# Side-chain replacements in an antibody against a DUF4339 protein

The target was a DUF4339 domain-containing protein from Erysipelotrichaceae: MDAGSEKIWYYMKNDGSRDKYGPYSDKELSNLISKGILDGNDWIWMPDLSQWMKIGNTIYSFYLTESSEFENDFNI

The starting antibody Fv, with its heavy (HC) and light (LC) chains each numbered sequentially, was: VH: QVQLQQSGPELEKPGASVKISCKASGYTFTRYAMNWVKQSHGKSLEWIGLISPYLDILSYNQKFRGKATLTVDKSSSTAYMDLLSLTSEDSAVYFCARGDHIRPDFDYWGSGTPVTVSS VL: DIELTQSPAIMSASPGEKVTMTCSASSSVYNIHWYQQKSGTSPKRWIYDASKLASGVPGRFSGSGSGNSYSLTISSVEAEDDATYYCQQNKNKSYTFGSGTKVEIK

All structures and binding effects reported here were computed, not measured.

## Around target F62 and I59

Trial 1 made the replacement HC S59R at a serine lying against target F62. Predicted affinity was essentially unchanged from the reference, the best design so far and initially the starting antibody. Arginine kept the F62 contact but apparently added nothing, and was not retained.

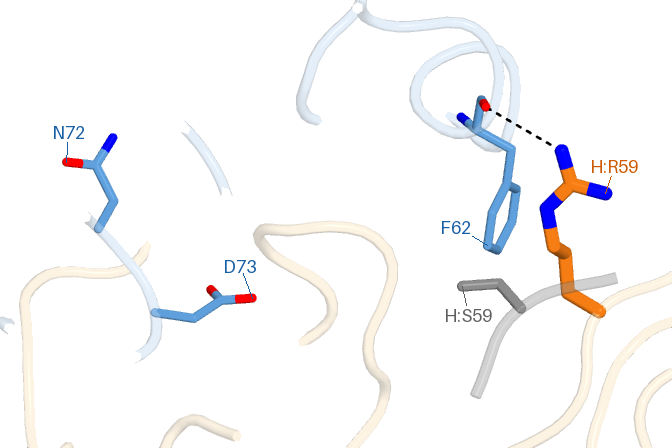
HC S59R is shown with target F62, N72 and D73 (old side chain gray, new orange, target blue). Dashes in these pictures mark polar contacts in a single prediction; some don't hold up in repeat predictions, and the text doesn't count them.

Trial 2 combined HC D56A, LC K93W and LC Y95L. The aspartate had no stable contact, the lysine touched target S61, F62 and L64, and the tyrosine met F62. Overall, the set pushed predicted binding downward. Tryptophan reached target F70 but lost the lysine's hydrogen bond to the L64 backbone, while LC L95 and HC W47 left F62. These losses probably outweighed new HC bonds to target E71.

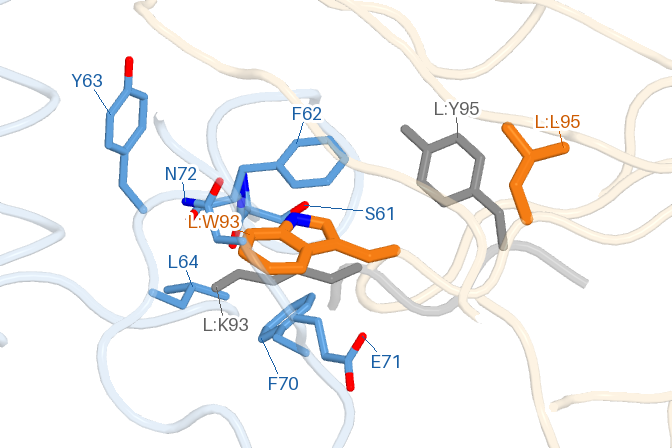
LC K93W and Y95L are shown with target S61, F62, L64 and F70.

Trial 3 introduced HC A33S where alanine grazed target I59. With serine in place, binding was expected to stay about the same, and the reference stood. Serine made no lasting contact, suggesting that the original one mattered little.

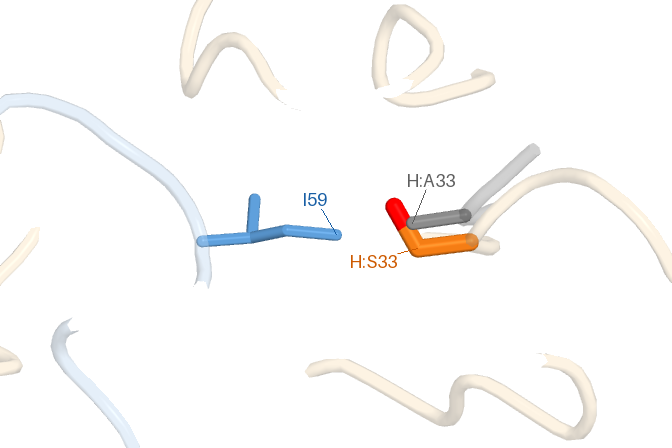
HC A33S is shown with target I59.

## The LC loops and CDR-H2

Trial 4 made LC Y30S, replacing a tyrosine that hydrogen-bonded to the target G40 backbone and rested on K54, G56 and N57. Against this variant, the reference held the advantage in predicted binding. Serine hydrogen-bonded to target N57, but the pose shifted and the tyrosine's other contacts vanished. The short side chain probably could not span this patch.

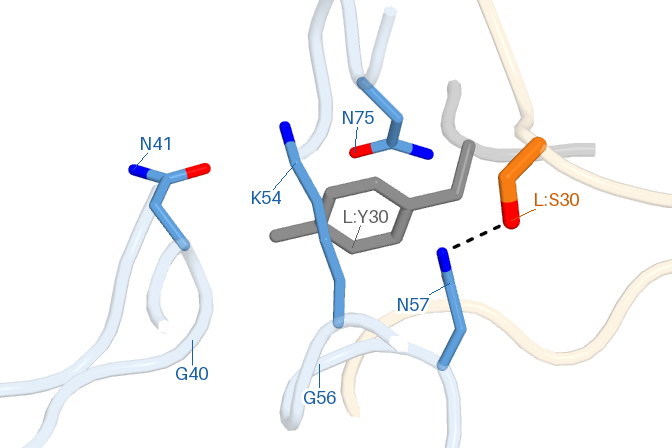
LC Y30S is shown with target G40, K54, G56 and N57.

Trial 5 combined HC D56G, HC L58Y and LC Y95H. Of the old residues, only LC Y95 steadily touched the target, at F62. Computed affinity was reduced. Histidine still met F62, the new tyrosine brushed target D73, and glycine made no stable contact. The contacts did not explain the decline.

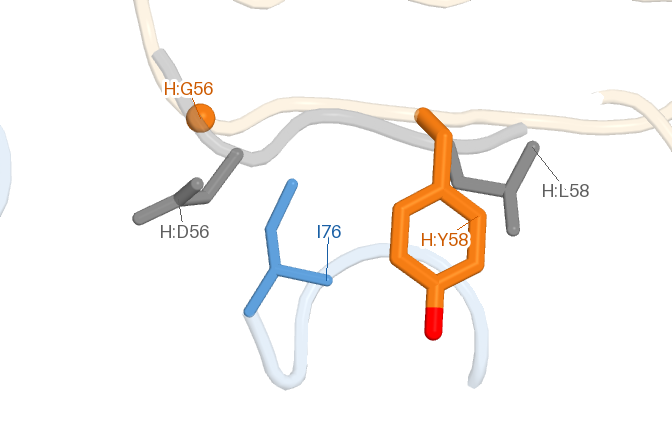
HC L58Y and D56G are shown with target I76, with the old binder superimposed on the new pose.

Trial 6 combined HC I57D, HC P104F and LC Y30W. The isoleucine had touched target I59, F62 and Y63, the proline N57, and the tyrosine its patch around G56. Together, these pushed predicted binding sharply downward, and no reliable complex emerged. A charge among hydrophobic residues or crowding by the larger rings could have been responsible.

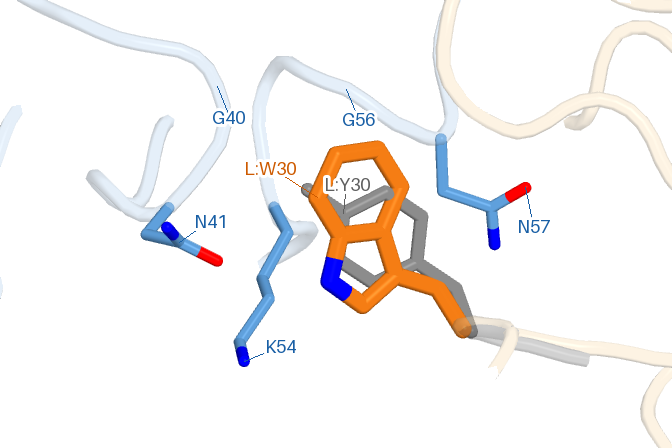
LC Y30W is superimposed on the reference pose beside target G40, K54, G56 and N57.

Trial 7 made HC S52G, Y54W and I57Q. The serine had grazed target I59, the tyrosine had skimmed A3 and D26, and the isoleucine had contacted I59, F62 and Y63. With these introduced, modelled binding stayed about level, and none was kept. In a shifted pose, glutamine held only target Y63, while tryptophan settled against D26 and I59, possibly offsetting the loss.

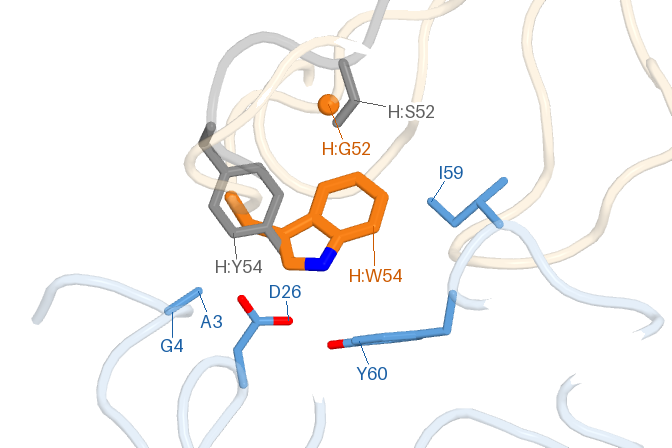
HC Y54W and S52G are shown with target A3, D26 and I59.

## CDR-H3 and the neighboring loops

Trial 8 combined HC I102L, HC R103Q and LC Y30F. The isoleucine had touched target W9, L49 and Y60, the arginine M53, and the tyrosine G40, K54, G56 and N57. The comparison of predicted binding favored the reference. Glutamine kept target M53, but leucine lost Y60, and phenylalanine, lacking a hydroxyl, lost the G40 hydrogen bond. Either loss may have contributed.

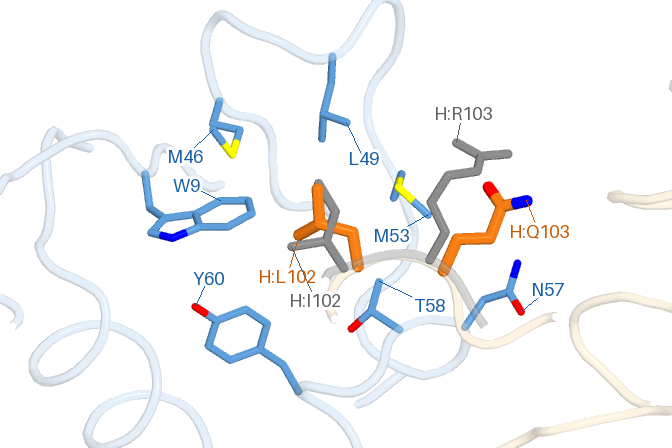
HC I102L and R103Q are shown with target W9, L49, M53 and Y60.

Trial 9 made HC L50E at a CDR-H2 leucine resting against target F62. Predicted affinity was greatly reduced, and the antibody could not be placed with confidence. The likely cause was the cost of removing water from a carboxylate beside a nonpolar ring.

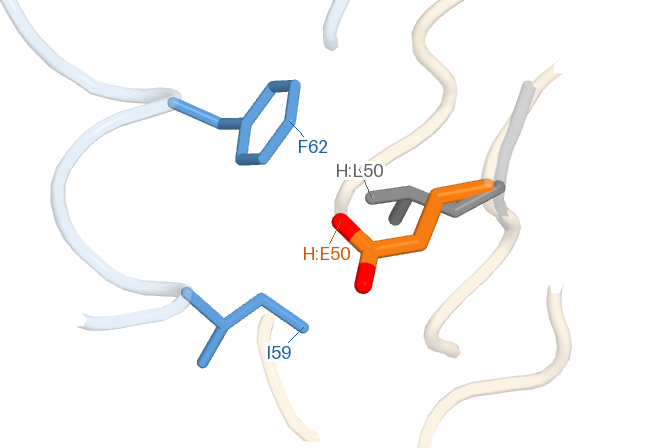
HC L50E is superimposed on the reference pose beside target I59 and F62.

Trial 10 combined HC Y54K, P104L and F106M. The tyrosine had skimmed target A3 and D26, the proline had met N57, and the phenylalanine had no stable contact. In sum, the set pushed predicted binding upward and became the reference. The pose shifted, lysine formed a salt bridge with target D26, and leucine covered N57, T58 and I59, while methionine stayed out of steady contact. Charge pairing and broader packing were both plausible contributors.

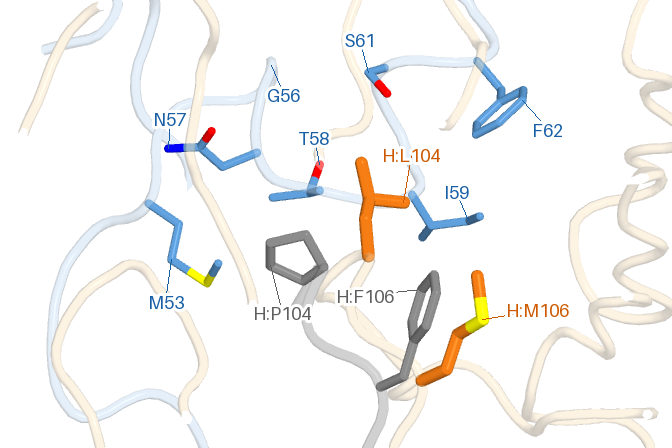
HC P104L and F106M are shown with target N57, T58 and I59.

Trial 11 added HC A33S, HC D56L and LC N90G. The alanine had grazed target I59 and the asparagine G56, while the aspartate lacked a steady partner. With these introduced, binding was predicted to improve, and all were carried forward. HC L56 and L58 now lay against target F74, although HC R103 lost target M53 and HC L104 lost target I59. Serine and glycine remained marginal contacts. Covering the F74 ring may have helped, but no trial isolated D56L.

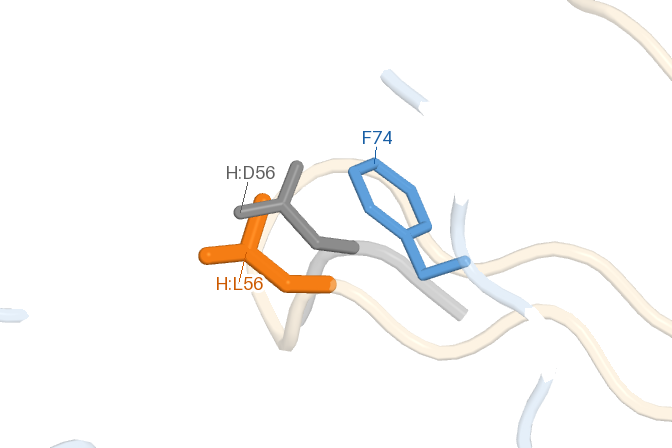
HC D56L is shown with target F74.

Trial 12 made HC I102Y. In the current reference, this isoleucine sat among target W9, M46, L49, M53 and T58, with a backbone hydrogen bond to I59. Between variant and reference, the predicted binding advantage went to the reference. Tyrosine kept that bond and target W9 and reached Y60, but lost the rest, suggesting that its ring fitted the hydrophobic cluster poorly.

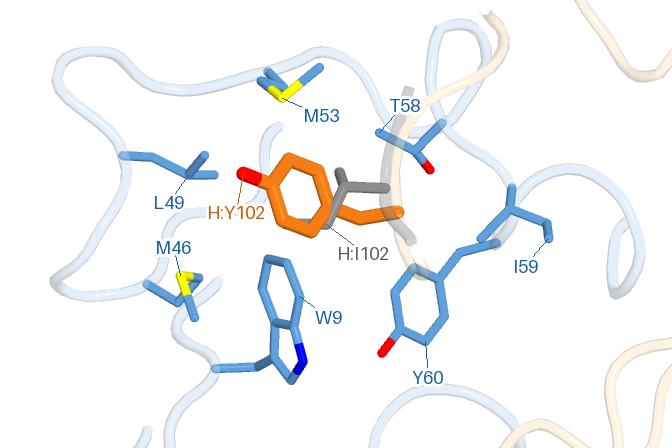
HC I102Y is shown with target W9, M46, L49, M53 and Y60.

Trial 13 made HC D100S at an aspartate without a stable target contact. Computed affinity was about the same, and the aspartate was retained. Serine likewise found no partner, and HC I102 lost target M46 and L49 at no evident cost, so those contacts alone may not explain trial 12.

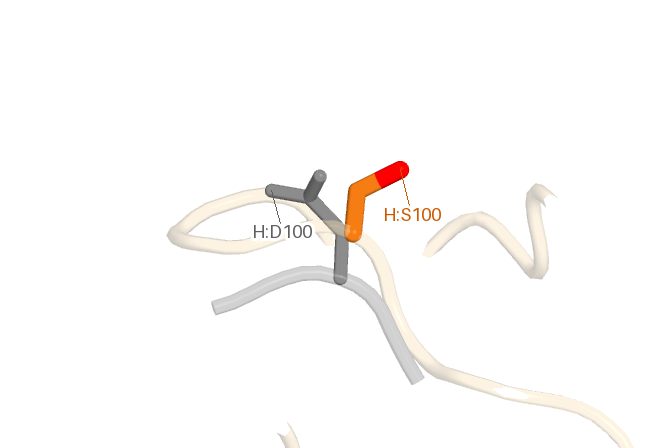
HC D100S is shown with no target residue near enough to draw.

Trial 14 combined HC I57W, HC L58V and LC G90Y. The isoleucine had touched target F62 and Y63, the leucine F74, and the glycine, faintly, G56. Collectively, these drove predicted binding far downward and left no dependable model of the complex. The large aromatic side chains may have crowded the interface, though the effects could not be separated.

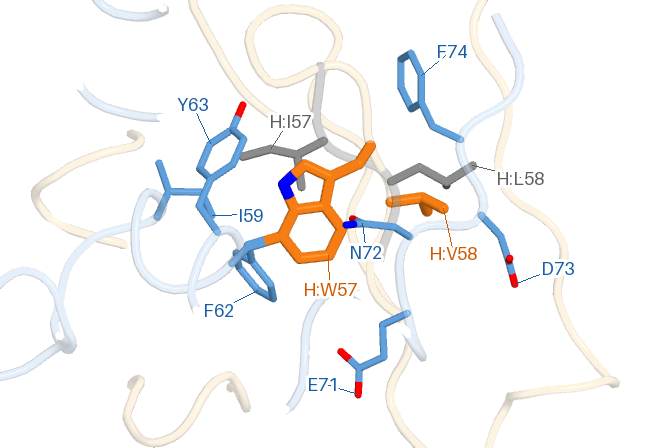
HC I57W and L58V are shown with target F62, Y63 and F74.

Trial 15 made HC H101P where histidine lightly touched target I59. With proline introduced, binding was expected to improve, and the variant became the reference. Proline itself only grazed I59, which gained contact with HC L104 and lost it with HC L50. Proline restricts the backbone and may have held CDR-H3 in a favorable shape.

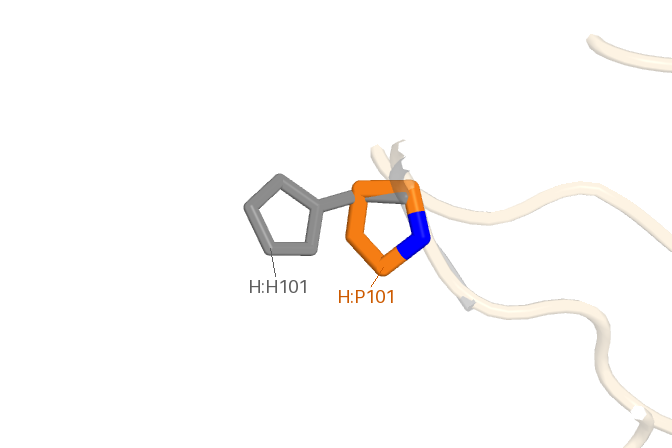
HC H101P is shown with no target residue near enough to draw.

## The complete interface

The best design carried HC A33S, Y54K, D56L, H101P, P104L and F106M, together with LC N90G. It was predicted to bind far better than the starting antibody, through a confidently modelled interface.

Its sequence was: VH: QVQLQQSGPELEKPGASVKISCKASGYTFTRYSMNWVKQSHGKSLEWIGLISPKLLILSYNQKFRGKATLTVDKSSSTAYMDLLSLTSEDSAVYFCARGDPIRLDMDYWGSGTPVTVSS VL: DIELTQSPAIMSASPGEKVTMTCSASSSVYNIHWYQQKSGTSPKRWIYDASKLASGVPGRFSGSGSGNSYSLTISSVEAEDDATYYCQQGKNKSYTFGSGTKVEIK

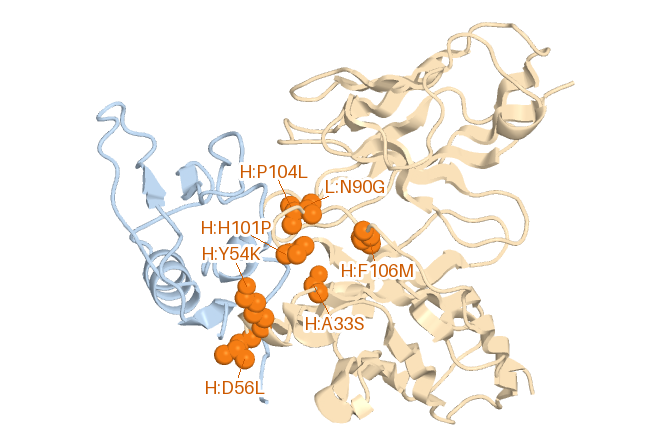
The final complex is shown with the target pale blue, the antibody pale orange and the replaced side chains as orange spheres.

The predictions favored a largely nonpolar surround for target F62, including HC W47, L50 and I57 and LC Y95, with HC L55 against neighboring target I59 and Y60. In CDR-H3, they favored isoleucine at HC 102 for the cluster around target W9, and proline at HC 101. Leucine at HC 104 for target N57 to I59, leucine at HC 56 for target F74, and lysine at HC 54 for target D26 were also favored, though only within combined replacements. LC Y30 and K93 each paired packing with a hydrogen bond to the target backbone, which suggested a need for long side chains with polar tips.

Single replacements argued against an acid at HC 50, a small residue at LC 30 and tyrosine at HC 102. Combined trials, less conclusively, disfavored aspartate or tryptophan at HC 57, bulky rings at HC 104 or LC 90, and removal of LC Y95.